Designing a nanobody against a Salvator merianae pyrin domain-containing protein

The target, a pyrin domain-containing protein from Salvator merianae: MKAPATWLRLCVSMAPLEEKELEKFTRRLRDLPVQQGSERIPGAQLQRATAGETSGLLLCYYGEDYAVQVAEGTLRAAGCALQADWLRQTNSGLQKLGQ

The starting nanobody, numbered sequentially along its chain: QVQLVESGGGLVQAGGSLRLSCAASGFDFSDAVLHWYRQAPGKEREWVAAIILGDGTTHYADSVKGRFTISRDNAKNTVYLQMNSLKPEDTAVYYCNVEIRPSPTRFAGYWGQGTQVTVSA

A model of the two together, with the target as the first chain:
């Protein structure tokens, strides 16, 4: 059985977030340091983004592996540990954000 | 053209069961996720459960875990929400919602019309 596409995993992890939780998530994304070689996600795009749109922006700007790491860490920082764990469980044996 | 049609709602006594259906067509199931949401009067829409249609992976809100089961029947292009041990607090309009990626840079969500579930004390 193949792992689900990364976009789908991100969408599922963020779907439960209420409006306030999603606002916290996107605010923390806006404040993230730009990784060398990556462009910063424009704040205007994040401010208006739904959970699905935010998932797409993560993939577009950070690529699959980094997008998952960022999303997991940002979910935990926003108090959404269950959803962060869903990302970790789907990746089975991958605990890269804890290292 | 994406079409989502919910059915199976109704009035049930507390402790009872209902099975909701979402007939879903017009997109590639292998790259889609389907959610159930619900909305009670005066409240925000609340996420209930999701299934990744390509491989059947499921997730549930804590408030329904152990009572509700989401599943799919590939032959019928239908997703189900089996709701057991219903409580008055489960009273809401239930919506199916699908998220798809029509192209690498396009993301789209579609909603059904909703089906009313009423749980009497």
């Amino acid at each position: 059985m193949k792992a689900p596409a990364t976009w789908l995993r991100l969408c599922v992890s963020m779907a439960p977030l209420e409006e306030k939780e999603l606002e916290k998530f996107t605010r923390r994304l806006r404040d993230l340091p730009v990784q060398q070689g990556s462009e910063r996600i424009p704040g205007a795009q994040l401010q208006r983004a739904t959970a699905g749109e935010t998932s797409g922006l993560l993939l577009c700007y950070y690529g699959e592996d980094y997008a998952v790491q960022v999303a997991e860490g940002t979910l935990r920082a926003a108090g959404c540990a269950l959803q962060a764990d869903w990302l970790r469980q789907t990746n089975s044996g991958l605990q890269k954000l804890g290292q | 053209q994406v079409q989502l049609v919910e059915s199976g709602g109704g009035l049930v006594q507390a402790g009872g069961s209902l099975r909701l259906s979402c007939a879903a067509s017009g997109f590639d199931f292998s790259d889609a996720v389907l959610h159930w949401y619900r909305q009670a009067p005066g409240k925000e829409r609340e996420w209930v459960a999701a299934i990744i249609l390509g491989d059947g992976t499921t997730h549930y809100a804590d408030s329904v875990k152990g009572r509700f089961t989401i599943s799919r029947d590939n032959a019928k292009n239908t997703v189900y929400l089996q709701m057991n041990s219903l409580k008055p607090e489960d009273t809401a309009v239930y919506y199916c919602n699908v998220e798809i990626r029509p192209s690498p840079t396009r993301f789209a969500g579609y909603w059904g019309q909703g089906t009313q579930v009423t749980v009497s004390a």

All structures and binding outcomes here are computed, not measured.

Does predicted binding get worse or better with the nanobody mutation T58V? Most likely neither. Neither threonine nor valine at this CDR2 position makes steady contact with the target, so the starting design remains the running best.

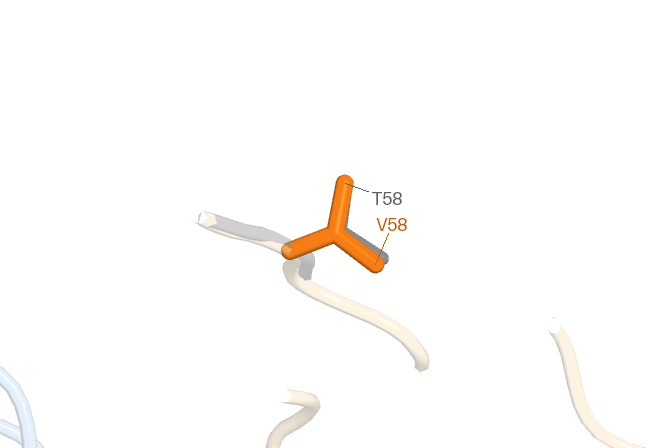
T58V, with the old side chain gray and the new one orange; target residues, blue in these close-ups, are too distant to appear here. In every panel, a dashed line is a polar contact in that particular model; some don't hold up in repeat predictions, and the text doesn't count them.

Is the D31F, H35Y, R101K, F107I mutant neutral for binding? Yes, by prediction. In CDR1, F31 reaches target P4 and Y35 packs against target V12 and A15, while K101 and I107 in CDR3 keep contact with target W7. Framework W47 loses target W86, so gains and losses may cancel. The mutant is set aside.

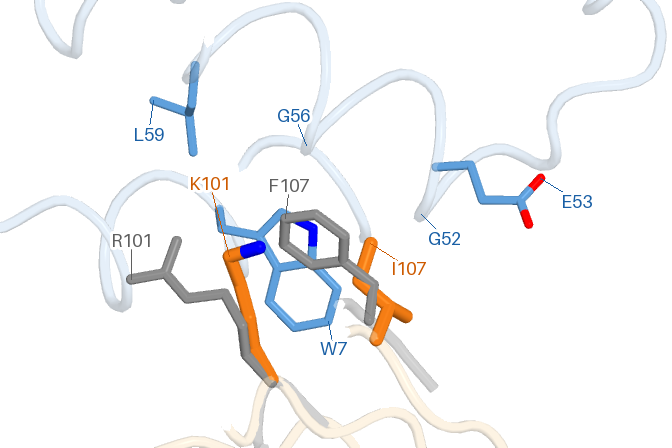
F107I and R101K with target W7, G52, E53, G56 and L59.

What do G54S, T57I, R101F and G109N together do to binding? They are predicted to enhance it. R101 lay only against target W7, whereas F101 also covers K2, A3 and P4. In CDR2, I57 reaches target W86 and the backbone of T58 hydrogen-bonds to it. S54 grazes the target and N109 stays clear. The added nonpolar packing plausibly helps, though no mutation is isolated. This becomes the running best.

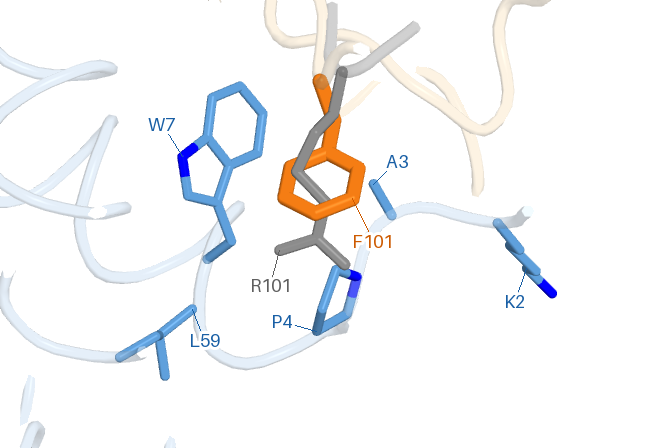
R101F with target K2, A3, P4, W7 and L59.

Is E99D a gain, a loss or neutral? Neutral, in the model. The shorter CDR3 acid trades a hydrogen bond to the backbone of target G52 for packing against C11, apparently an even exchange. It is not kept.

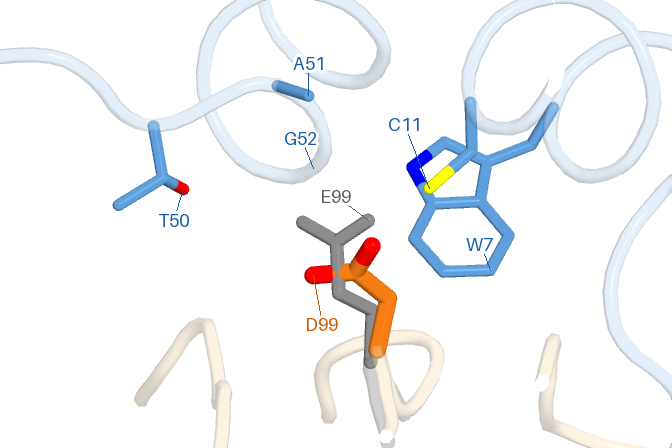
E99D with target W7, C11, A51 and G52.

How does predicted affinity change with D31F, V33T, S54V and F101W? It falls. F31 cannot make the hydrogen bond D31 made to the backbone of target A3. W101 gains target L59 but gives up K2 and A3, and binder D55 loses its salt bridge with target R9. These losses may outweigh the new contact between T33 and target C11. The running best stands.

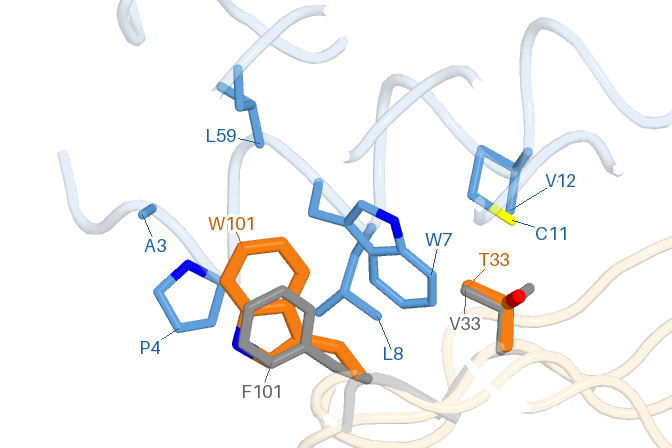
F101W and V33T with target P4, W7, L8, C11 and V12.

Do A32R, V33F, D55L and F101V leave binding intact? No, the prediction is far worse, and the model cannot place the nanobody reliably. With no contacts to read, the causes are guesses: F33 may crowd target L8 and V12, leucine cannot replace the salt bridge from D55 to target R9, and valine offers less surface than F101. All are discarded.

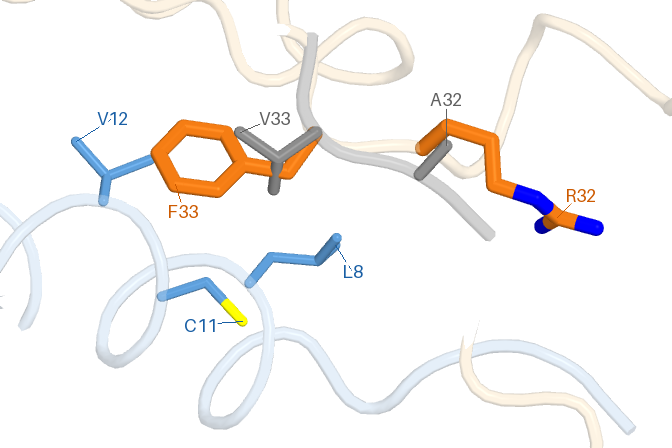
V33F and A32R laid onto the earlier design's pose, with target L8, C11 and V12.

Is binding expected to get worse or better with P104R? Most likely neither. This CDR3 position has no lasting target contact as proline or arginine, so the new charge finds no partner. The running best is unchanged.

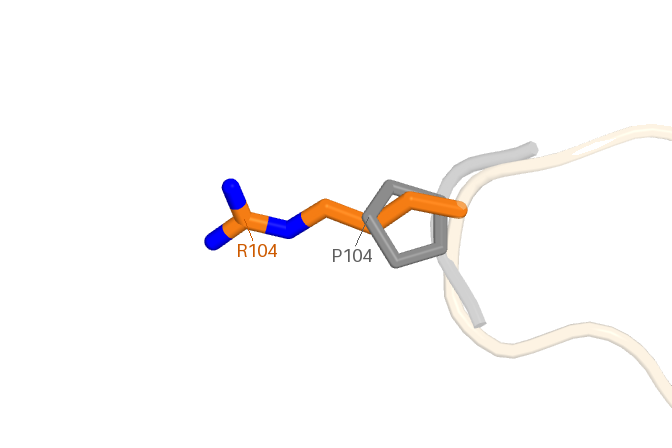
P104R, with no target residue near enough to draw.

Is V33A a neutral change? No, it is predicted to be beneficial. Valine pressed against target L8 and V12, which alanine only brushes. Meanwhile binder H35 gains packing on target V12, and framework Y37 hydrogen-bonds to the backbone of target A15. A smaller side chain may let its neighbors settle closer to the helix. V33A joins the running best.

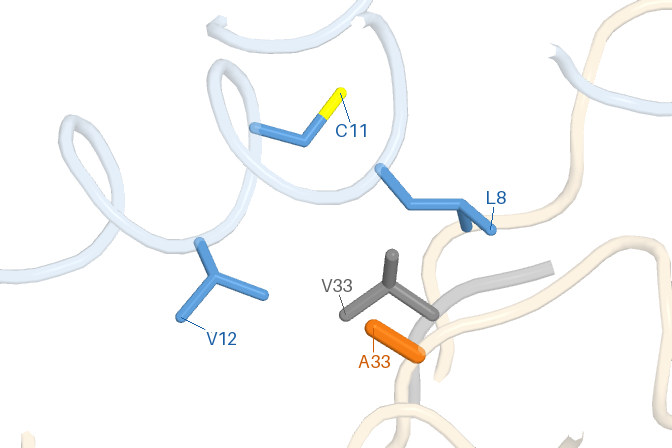
V33A with target L8, C11 and V12.

What do H35F, A50I, T58P and F101R do to binding? They impair it severely in the prediction. The pose shifts, and although F35 and I50 touch more of the target, R101 retains only target W7. Proline has no backbone NH, which may explain why position 58 loses its hydrogen bond to target W86. The mutant is dropped.

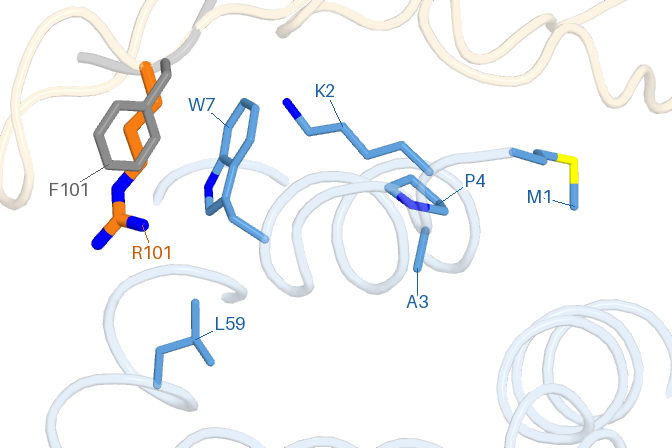
F101R with target M1, K2, A3, P4, W7 and L59.

Do I57L, T58S, I100G and F101E make a gain, a loss or neither? A predicted loss. L57 and S58 preserve the contacts with target W86, but E101 leaves the surface that phenylalanine covered, from target M1 to W7. A carboxylate probably suits that largely nonpolar patch poorly, and G100 may loosen the loop. None is retained.

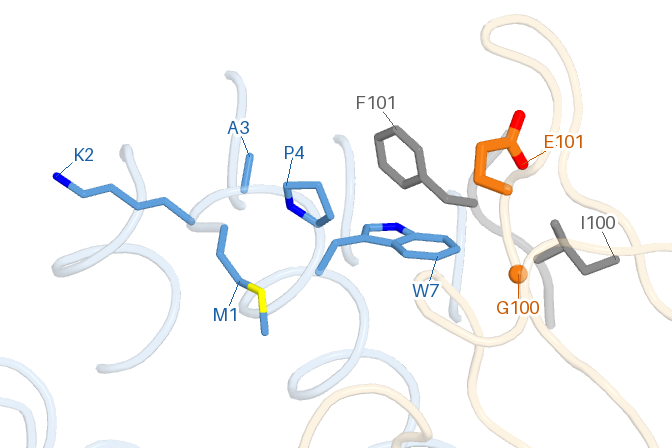
F101E and I100G with target M1, K2, A3, P4 and W7.

What happens to predicted affinity with S30D, D31T, D55E and F101R? It holds steady. E55 keeps the salt bridge with target R9, but T31 loses the hydrogen bond to target A3, and R101 packs only against target W7. The contacts do not explain why these losses are tolerated. The running best stays.

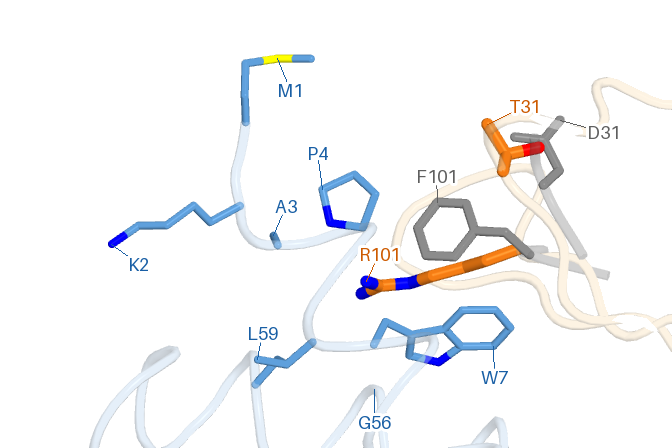
F101R and D31T with target M1, K2, A3, P4 and W7.

Does binding survive D31Y, A32M, I57H and H59L intact? No, it is predicted to weaken. Y31 forfeits the hydrogen bond to target A3, and H57 touches target T90 instead of W86. M32 and L59 keep much the same contacts as their predecessors. Losing isoleucine against the tryptophan ring may contribute, and the mutant is rejected.

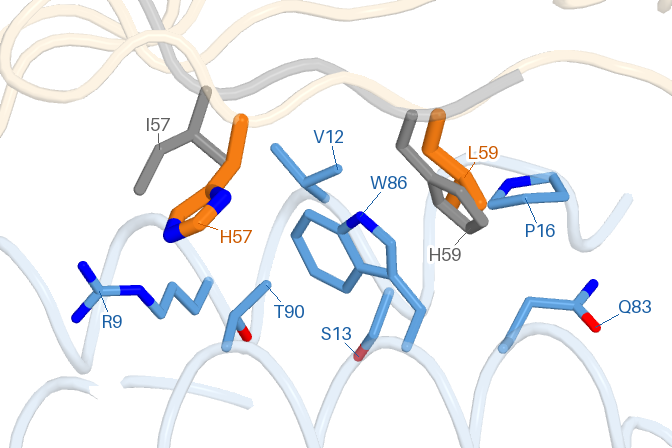
H59L and I57H with target V12, Q83, W86 and T90.

Is predicted binding worse or better with S30R, T58V, P102Y and P104R? Better, most likely. V58 keeps the backbone hydrogen bond to target W86, R30 skims target A3 and L8, and Y102 and R104 just reach target M1. Such light contacts do not explain the gain, and T58V and P104R were each neutral alone in earlier designs. All four enter the running best.

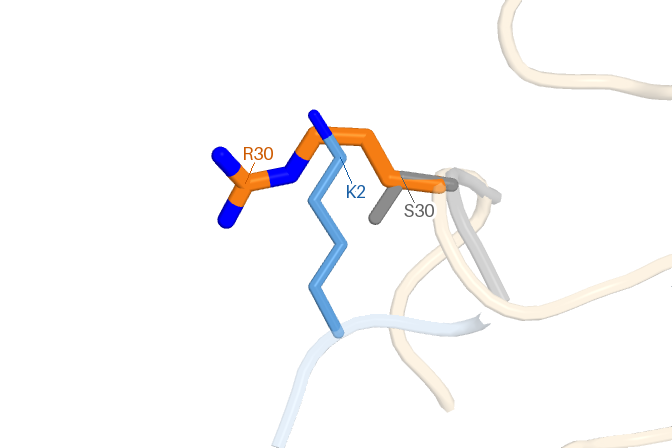
S30R with target K2.

Is D31N neutral for binding? Yes, according to the model. Asparagine gives up the packing and hydrogen bond with target A3 and only grazes P4 and L8, while binder R104 picks up target C60. That hydrogen bond therefore seems dispensable here. D31 stays.

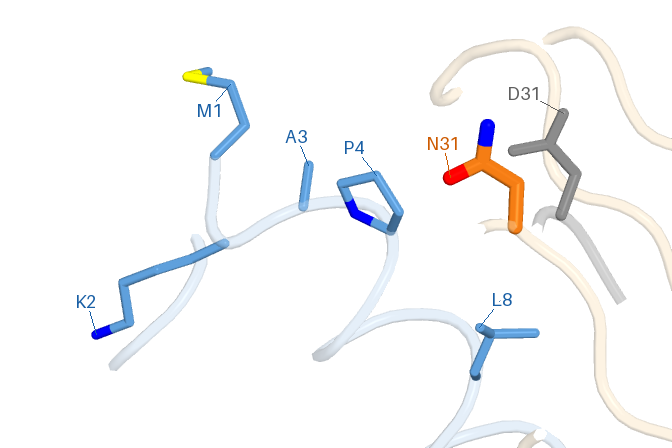
D31N with target A3, P4 and L8.

What is the effect of A33T, I57Q, I100G and F101Q? They sharply impair predicted binding. Q57 lets go of target W86 and T90, binder V58 loses its backbone hydrogen bond, and Q101 barely reaches target A3, P4 and W7. T33 restores bulk against target L8 and V12. Polar amides probably replace the nonpolar side chains poorly, though the blame cannot be divided. The running best stands.

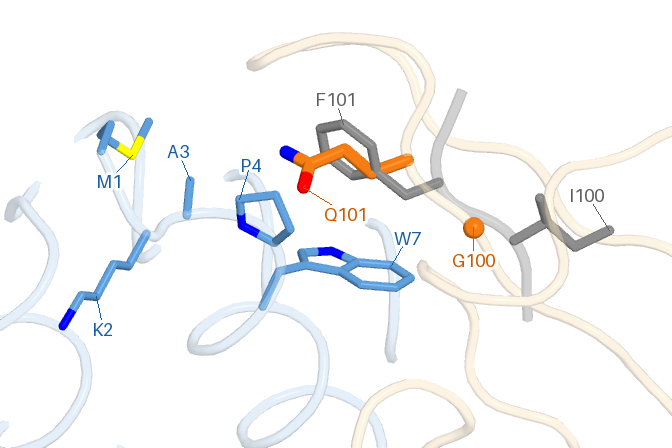
F101Q and I100G with target M1, K2, A3, P4 and W7.

On the present running best, is E99D a gain, a loss or neutral? A predicted gain. E99 now packs against target C11, and aspartate adds W7. Elsewhere, binder H59 gains a hydrogen bond to target Q83, and R104 packs on target A3. Since the same mutation was neutral earlier, its value appears to depend on the surrounding residues. It is carried forward.

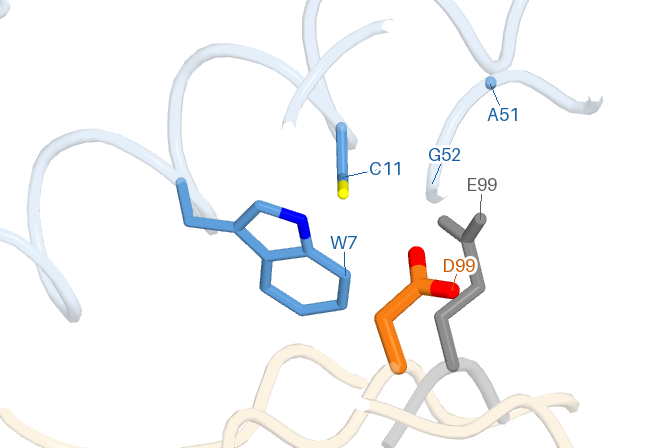
E99D with target W7, C11, A51 and G52.

How does R104W change predicted affinity? It lowers it. In the running best, arginine packs on target A3 and forms a salt bridge with E64. Tryptophan lies against target P4 and L59 instead, the pose shifts, and CDR2 contacts with target W86 and Q83 are lost. The new packing seems poor compensation, so R104 stays.

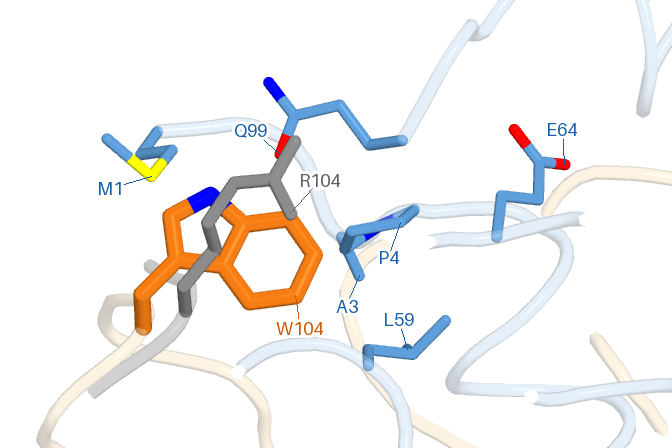
R104W with target A3, P4, L59 and E64.

Does F101W leave binding intact? No, it is predicted to impair it. Tryptophan meets the same target A3, P4 and W7, but the pose moves. Despite new hydrogen bonds elsewhere, D55 loses target R9, and I57 and V58 lose target W86. The larger ring may pull CDR2 out of position. F101 is kept.

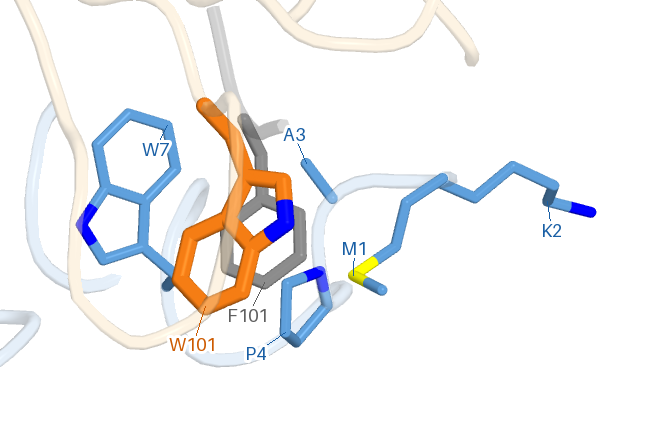
F101W with target M1, K2, A3, P4 and W7.

The best design overall carries S30R, V33A, G54S, T57I, T58V, E99D, R101F, P102Y, P104R and G109N. It is predicted to bind far better than the start, with a confidently modelled interface.

Its sequence: QVQLVESGGGLVQAGGSLRLSCAASGFDFRDAALHWYRQAPGKEREWVAAIILSDGIVHYADSVKGRFTISRDNAKNTVYLQMNSLKPEDTAVYYCNVDIFYSRTRFANYWGQGTQVTVSA

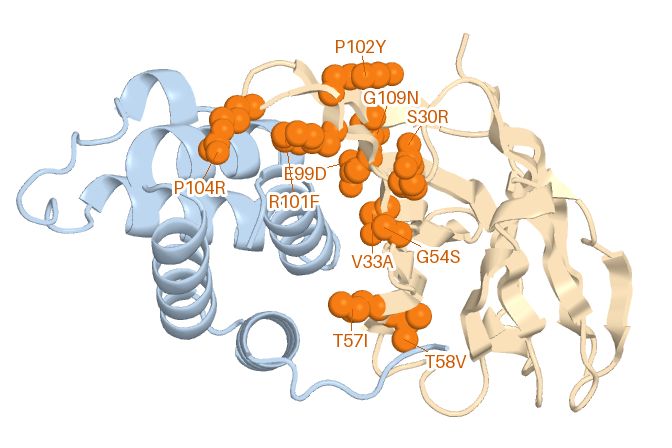
The final complex, with the target pale blue, the nanobody pale orange and side chains that differ from the start as orange spheres.

What does this target want from a binder? The predictions favor nonpolar cover on its helices, with charged partners for R9 and E64. In CDR3, phenylalanine at 101 fits target A3, P4 and W7, F107 covers target W7 and the helix around G56, and the short acid D99 sits against target W7 and C11. Arginine at 104 pairs with target E64.

Along target L8 to P16, the predictions favor a small residue at binder position 33, with H35, W47, A50 and I52 supplying the packing and an acid at 55 meeting target R9. Target W86 is served by nonpolar I57, the backbone at 58, and H59, which also hydrogen-bonds to target Q83.

The clearest things to avoid are tryptophan at 101 or 104 and valine in place of alanine at 33. Proline at 58, polar replacements for I57, and valine, glutamate or glutamine at 101 are also suspect, though they were tested only alongside other mutations. Extra bulk can add local contacts while costing those across the interface, so the predictions favor side chains that let CDR2 and CDR3 stay seated together.